The starting design is a 66-residue minibinder that rests its first and third helices against a bacterial 4-hydroxy-4-methyl-2-oxoglutarate aldolase.

Target sequence: MQQEAISTADLYDEFEDKLQSISLQFQNFGARESFFGPAKTIKCFEDNVLIKSTLNTPGEGQVLVVDGGGSLRFALMGDMIAQAAVDNGWVGVIINGAVRDRVEMATMDLGIKALGSNPRKTVKRGGGFSDLDIEIDAVTIRPGVMVYADADGVLVAR

Starting binder: SKEESRKVLREIMKILRDRNKKINSGDPDAIEEAIKALKELLEEVPGDPSLVAFINFLIELLEEML

The two are predicted to dock like this:
Amino acid sequence: MQQEAISTADLYDEFEDKLQSISLQFQNFGARESFFGPAKTIKCFEDNVLIKSTLNTPGEGQVLVVDGGGSLRFALMGDMIAQAAVDNGWVGVIINGAVRDRVEMATMDLGIKALGSNPRKTVKRGGGFSDLDIEIDAVTIRPGVMVYADADGVLVAR
Amino acid sequence: SKEESRKVLREIMKILRDRNKKINSGDPDAIEEAIKALKELLEEVPGDPSLVAFINFLIELLEEML
């Protein structure tokens, strides 16, 4: 079987001084095993208003990176928001938090990484920020930096 | 298409792997050859914004090594 993608391990070996690796043990929820693109950033806490509005805009090959504070108490994204991301040309979503509808999302052509799942949906408060630097597990993610992910994990350009 | 993207990714791998030891040792001729090859490849990548961004990212990394 022919290997067509550049692995995160190989990429790190070639450019290790230029790349950061997020140590969190993400789970994969989407059908796209390997994905990469410029980061769009969100920080929020148990509130998915910004995630929903952002993924309903053109993705243009971007990866949405969300610092949800690591909360597993509410899902920040389910199948409807994930479908909007697919429809709008996003290549992936990486969430320091929880998602839901994993059976439905597993067949979507989208990279989806999150800490876990919870069937409980958030309420809408309208809090949080987008397009600012965020930090996940001591790794700073600036808006626009390259993110490259596969089954082994997530690399972020310095 | 996915097939087109896989072809481009395979070509990126070839560009980097053919020059791997020389790039890692900082050989400016090998780095410049890789940059040139990536710029030529970039002209042939239609309709895939994430792949365009990735090739530009690799070019920038290599340019910083010169």

Binder helix 1 runs along the target's N-terminal loop and the helix after it. Binder helix 3 spans the target's strand residues Phe36, Pro38, Met146 and Tyr148, and reaches its helical Phe15 and Lys18. All structures and binding effects here come from computation, not experiment. Each step mutates the working design, meaning the best one so far.

## Step 1: S50A

The binder bearing S50A is predicted to engage the target about as tightly as the working design does. In helix 3, Ala50 meets the target's Phe36 and Gly61 just as serine did, suggesting that small size matters more than the hydroxyl. Binder Arg6 loses touch with target Glu4. Serine stays.

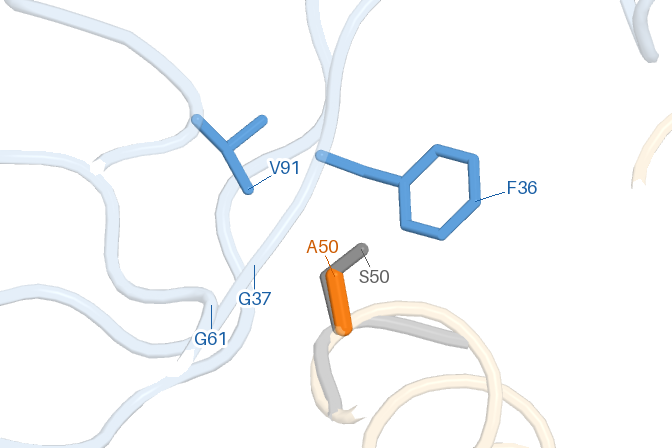
S50A near target Phe36 and Gly61, with the old side chain gray, the new one orange and target residues blue. The close-ups each come from a single predicted structure, whose polar contacts are dashed; some don't hold up in repeat predictions, and the text doesn't count them.

## Step 2: K7P, M13L, F57M

The K7P, M13L, F57M variant probably binds far less strongly, and has no reliable modelled placement. Binder Lys7 had no steady partner, but proline there could disrupt helix 1. Binder Met13 touched target Ile6, and binder Phe57 covered target Met146 and Ala157, so altered packing could also contribute. None is kept.

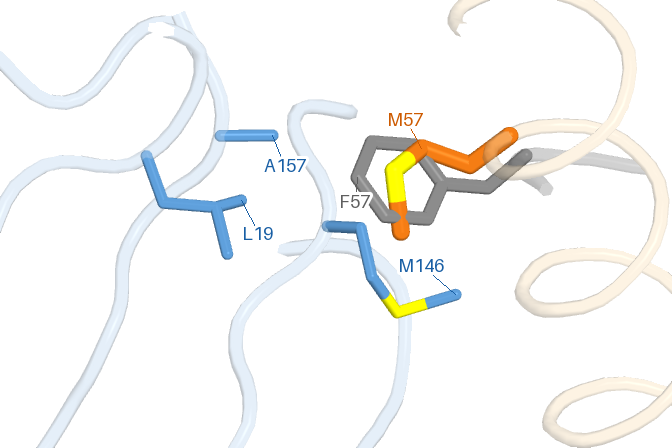
F57M beside target Leu19, Met146 and Ala157.

## Step 3: K2F, L9K, L61I

Modelled together, K2F, L9K and L61I hurt binding badly and are dropped. Binder position 2 loses its salt bridge to target Asp109. Binder Lys9 still meets target Phe36, but brings a charge to a nonpolar contact. Binder Ile61 retains the target's Phe15 and Lys18, and binder Phe57 gains target Leu19. The charge changes are plausible causes, though neither is isolated.

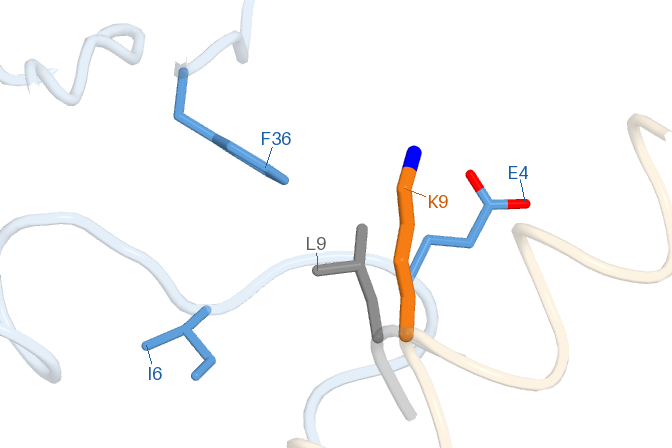
L9K with target Glu4, Ile6 and Phe36.

## Step 4: N20Y, A53W, M65T

By the model's reckoning, the N20Y, A53W, M65T variant is a much weaker binder than the working design. Its position on the target becomes uncertain. The binder's Asn20 and Met65 only grazed the target, whereas its Ala53 sat against target Pro38. Tryptophan may not fit there, but the other mutations could share the blame.

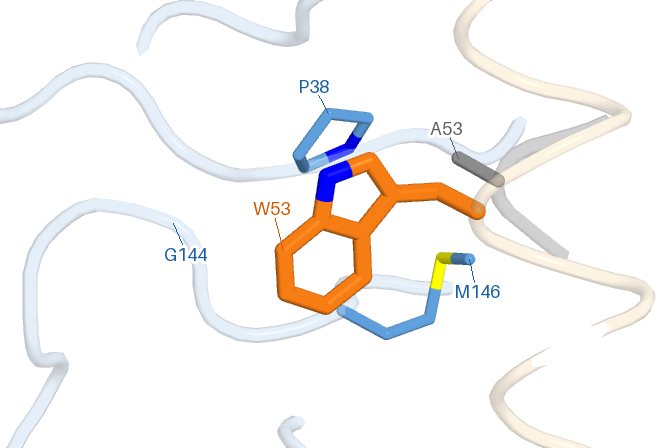
A53W with target Pro38, Gly144 and Met146.

## Step 5: R6E, K7Y, L58V

With R6E, K7Y and L58V, the binder is expected to engage far less tightly. No dependable complex emerges. Binder Arg6 lay against target Glu4, which glutamate could repel, while position 7 had no lasting contact. Valine shortens the binder's Leu58, a partner of target Phe15, and is also less comfortable in a helix.

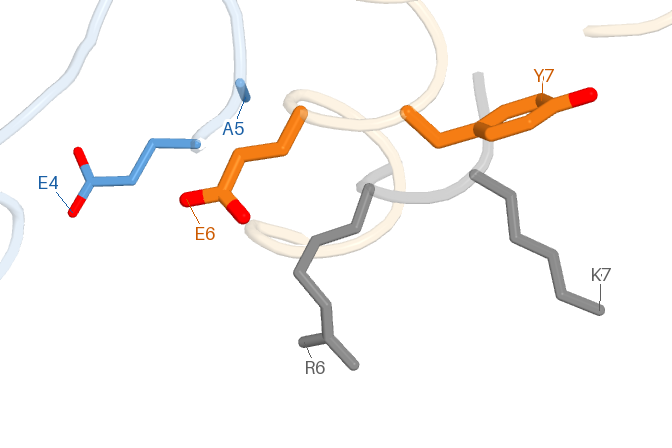
R6E and K7Y near target Glu4 and Ala5.

## Step 6: L61F

The L61F variant probably binds much less strongly. Binder Leu61, late in helix 3, fitted against target Phe15 and Lys18; with phenylalanine, the model cannot settle on an arrangement. Both side chains are hydrophobic, so the likely problem is the ring's size and shape.

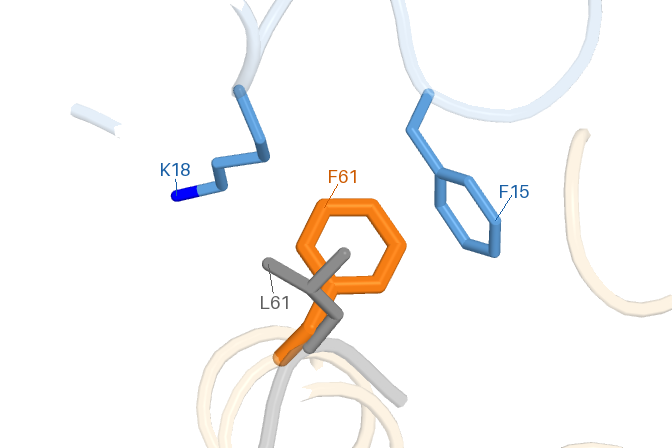
L61F beside target Phe15 and Lys18.

## Step 7: R10W, L61F, E64Y

The combination of R10W, L61F and E64Y sharply hurts predicted binding. Docking is again unresolved. The new aromatics cannot reproduce the salt bridges from binder Arg10 to target Glu4 and from binder Glu64 to target Lys18. Since L61F is damaging alone, we learn little about those bridges.

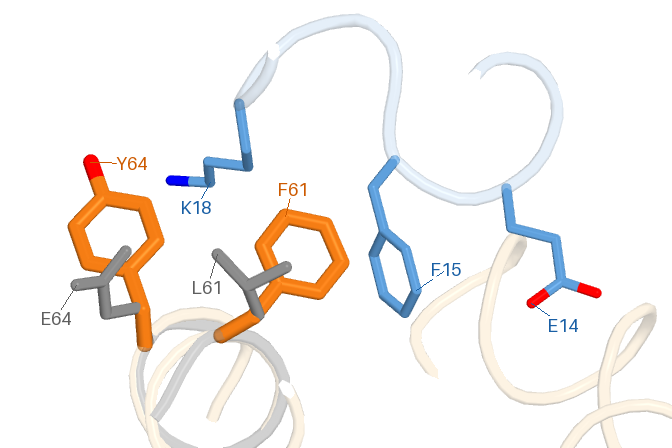
L61F and E64Y, laid onto the earlier pose, with target Glu14, Phe15 and Lys18.

## Step 8: K2N, R17Q, L51A

The model rates the K2N, R17Q, L51A variant a far weaker binder and cannot place it with confidence. Neutral amides replace the binder's Lys2 and Arg17, which paired with the target's Asp109 and Asp10. Alanine also trims binder Leu51, a neighbour of target Phe36. Lost charge pairing and lost packing could both matter.

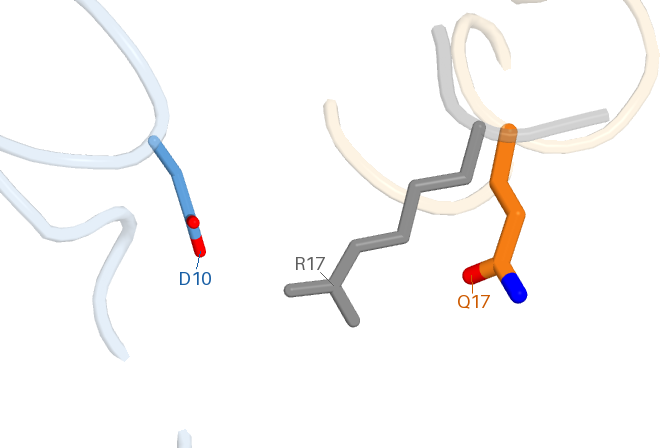
R17Q, laid onto the earlier pose, near target Asp10.

## Step 9: A53G

The binder bearing A53G is computed to hold the target much less tightly than the working design does. Its placement becomes unreliable. Glycine removes the methyl group that met target Pro38 and makes helix 3 more flexible. Either effect could explain why so small a change costs so much.

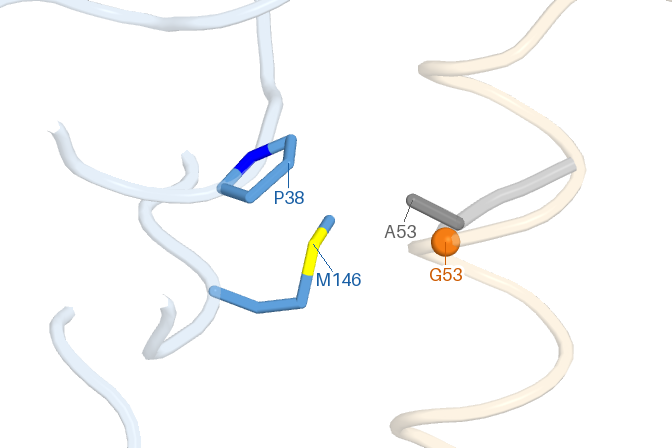
A53G with target Pro38 and Met146.

## Step 10: S50Y

The S50Y variant probably binds far more weakly, with no well-defined complex. Binder position 50 lies close against target Phe36 and Gly61. Serine and alanine both suit it, so the natural inference is that tyrosine has no room.

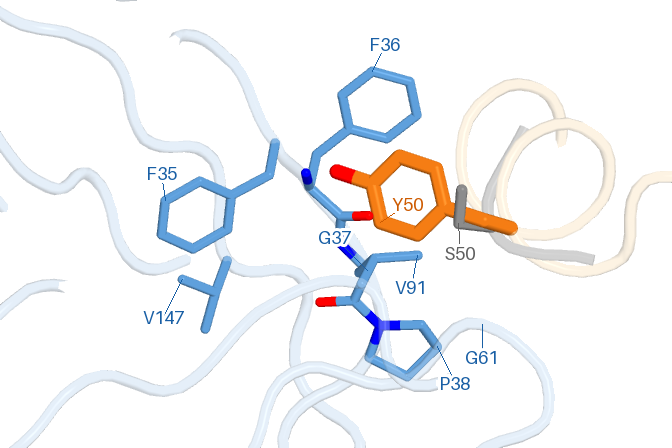
S50Y, laid onto the earlier pose, among target residues including Phe36, Gly37, Gly61 and Val91.

## Step 11: L16E

When evaluated, L16E greatly hurts predicted binding. Binder Leu16, in helix 1, rested against target Phe15, and the variant finds no convincing way to sit. A carboxylate is probably costly to bury beside that ring, especially with the target's acidic Glu14 nearby.

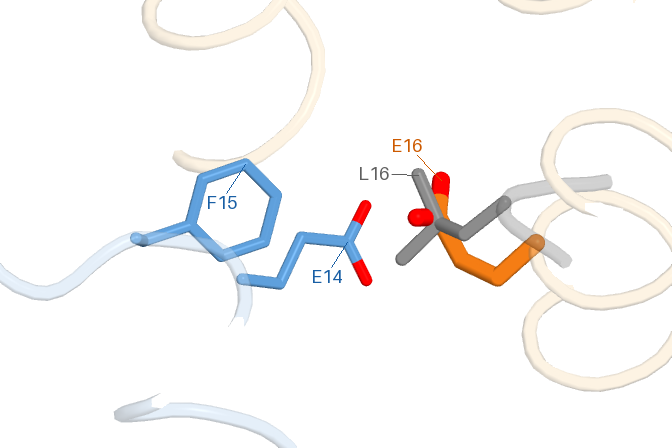
L16E beside target Glu14 and Phe15.

## Step 12: F54S

By the model's reckoning, the F54S variant is a stronger binder, and it becomes the working design. Binder Phe54, in helix 3, touched the target's Ile6, Leu11, Phe36, Met146 and Tyr148. Serine keeps Phe36 and Tyr148 and donates or accepts a hydrogen bond with the latter.

The surroundings shift too. The binder's Leu9, Ala53 and Phe57 gain the target's Glu4, Met146 and Leu19 respectively. Meanwhile the binder's Ile12 and Met13 leave target Ile6, and its Arg6 stops lying against target Glu4. Perhaps removing the ring lets helix 3 seat better: a residue with many contacts need not be the best fit.

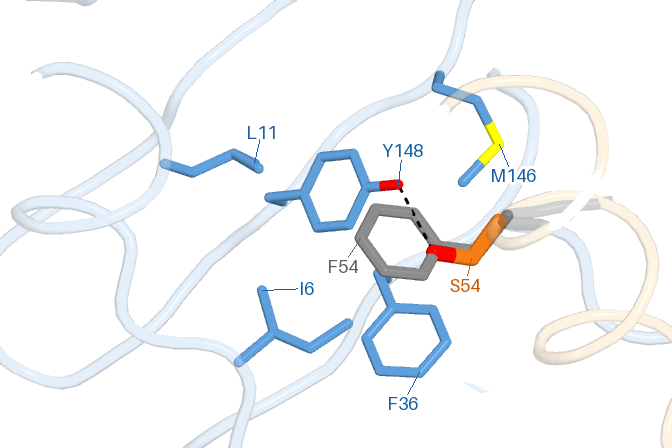
F54S with target Ile6, Leu11, Phe36, Met146 and Tyr148.

## Step 13: L61R

The binder bearing L61R is predicted to engage far less tightly than the new working design. No trustworthy arrangement remains. Arginine puts a long, positive side chain where leucine met target Phe15 and the likewise positive Lys18. As with phenylalanine, bulk may be the trouble, here compounded by repulsion.

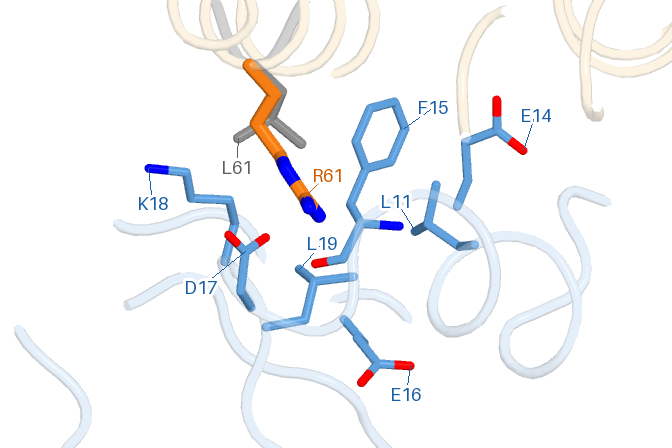
L61R, laid onto the earlier pose, among target residues including Glu14, Phe15, Lys18 and Leu19.

## Step 14: K2Y, F57E, L62E

The K2Y, F57E, L62E variant probably binds much less strongly, and its docking is uncertain. Binder Phe57 covered the target's Leu19, Met146, Tyr148 and Ala157, while binder Leu62 met target Phe15. Glutamates seem ill suited to both nonpolar sites. Tyrosine also removes the charge that paired binder Lys2 with target Asp109.

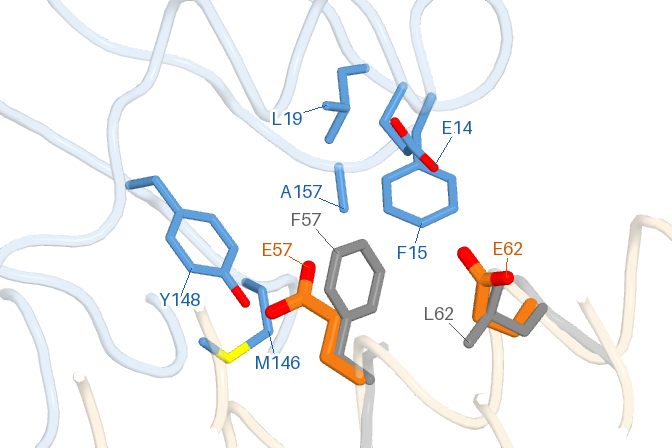
F57E and L62E, laid onto the earlier pose, with target Phe15, Leu19, Met146, Tyr148 and Ala157.

## Step 15: F57L, L58D, E64Q

Assessed together, F57L, L58D and E64Q severely hurt modelled binding, leaving no credible placement. On the binder, leucine shrinks the Phe57 side chain, aspartate puts charge where Leu58 met target Phe15, and glutamine cannot keep the Glu64 salt bridge to target Lys18. The aspartate looks harshest, but that is untested.

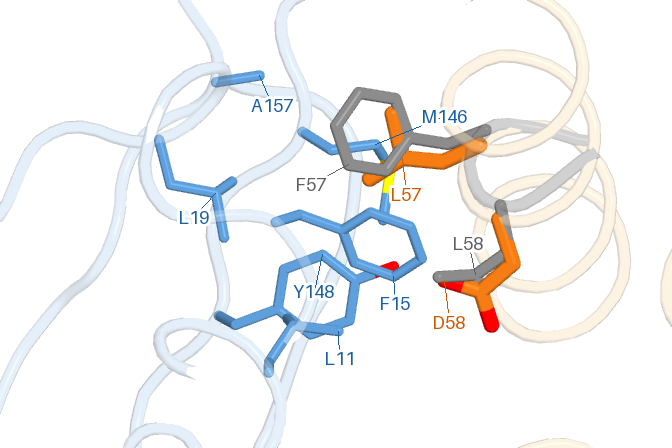
F57L and L58D, laid onto the earlier pose, with target Phe15, Leu19, Met146 and Tyr148.

## Step 16: R10T, I23L, L61E

The R10T, I23L, L61E variant comes out as a far weaker binder in the model, which cannot locate it securely. Threonine lacks the charge that tied binder Arg10 to target Glu4; binder Ile23 only brushed target Glu14. Binder Glu61 might pair with target Lys18, but would sacrifice nonpolar contact with the neighbouring Phe15.

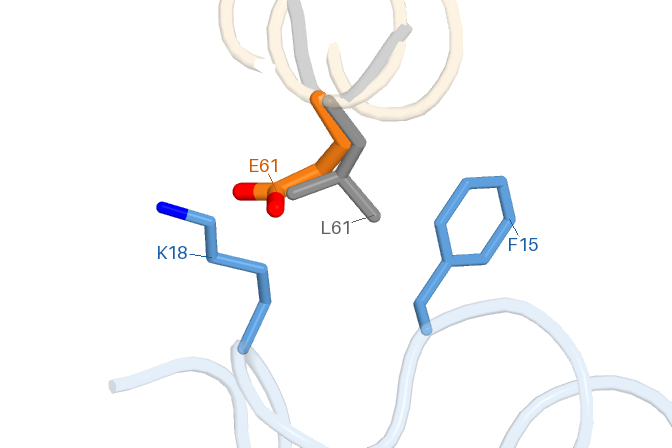
L61E, laid onto the earlier pose, beside target Phe15 and Lys18.

## Step 17: L9I, N20K, M65R

The binder bearing L9I, N20K and M65R is predicted to engage more tightly than the working design does, and all three are carried forward. Binder Met65, at the end of helix 3, touched target Phe15. Arginine preserves that contact and adds a salt bridge and a backbone hydrogen bond to target Glu14.

In binder helix 1, Ile9 keeps target Phe36 while trading target Glu4 and Ile6 for Ala5, and Met13 moves from target Ala5 to Ile6. Binder Lys20 only skims the target's acidic Asp13 and Glu14, much as asparagine skimmed Glu14. The arginine offers the clearest explanation, though no variant separates its contribution.

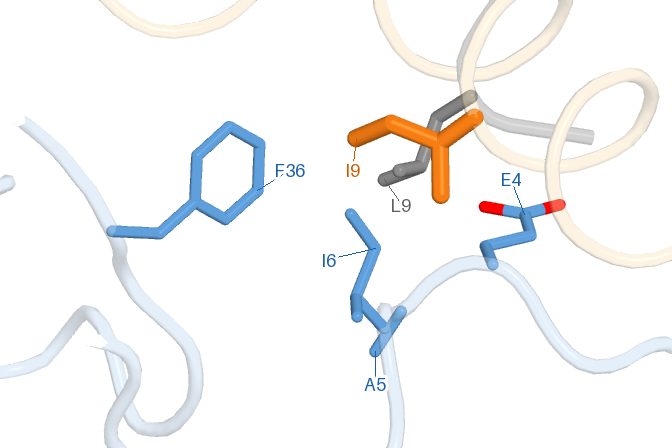
L9I with target Glu4, Ala5, Ile6 and Phe36.

## Step 18: R6Q, S54F, L58F

The R6Q, S54F, L58F variant probably binds far less strongly, with no settled position. Glutamine removes the salt bridge that binder Arg6 now makes with target Glu4. Restoring binder Phe54 forfeits the hydrogen bond to target Tyr148, and another ring at binder position 58, a helical turn away, may crowd target Phe15.

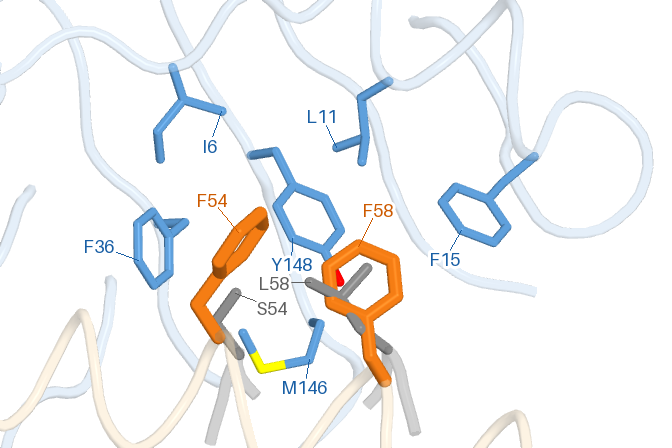
S54F and L58F with target Leu11, Phe15, Phe36, Met146 and Tyr148.

## Step 19: N24R

On evaluation, N24R neither helps nor hurts predicted binding appreciably. Binder Asn24, in helix 1, hardly reached target Glu14. Arginine hydrogen-bonds to the backbone of target Asp13, and binder Ile23 gains contact with target Glu14. Such peripheral bonds may merely replace bonds to water. Asparagine stays.

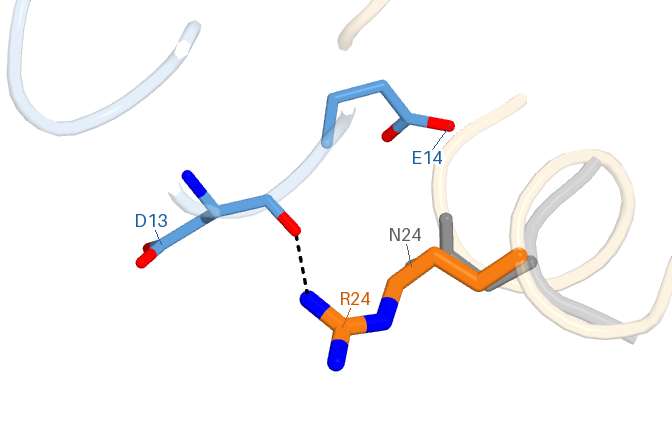
N24R near target Asp13 and Glu14.

## What the target wants

The best design overall carries L9I, N20K, F54S and M65R. It has a confidently modelled interface and is predicted to bind far better than the starting design.

Final binder: SKEESRKVIREIMKILRDRKKKINSGDPDAIEEAIKALKELLEEVPGDPSLVASINFLIELLEERL

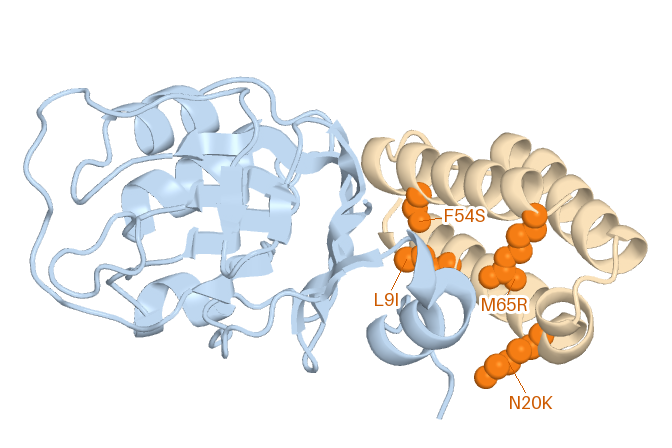
The final complex, with the target pale blue, the binder pale orange and side chains that differ from the start as orange spheres.

The predictions favor a closely fitted helix 3. Keep binder position 50 small near target Phe36 and Gly61, alanine at 53 against target Pro38, and serine at 54 to hydrogen-bond with target Tyr148. Around target Phe15, they favor leucine at binder positions 16 and 61, although Leu16 is not among the final contacts. With less direct evidence, they support the binder's Leu58 and Leu62 there too, its Phe57 over target Met146, and its Ile9 and Leu51 against target Phe36.

At the edges, the favored design matches charges: the binder's Lys2, Arg6, Arg10 and Arg65 face target acids, and its Glu64 faces target Lys18. None of these pairs was tested alone.

The clearest things to avoid in the binder, according to the predictions, are a large ring at 50 or 54, glycine at 53, glutamate at 16, and phenylalanine or arginine at 61.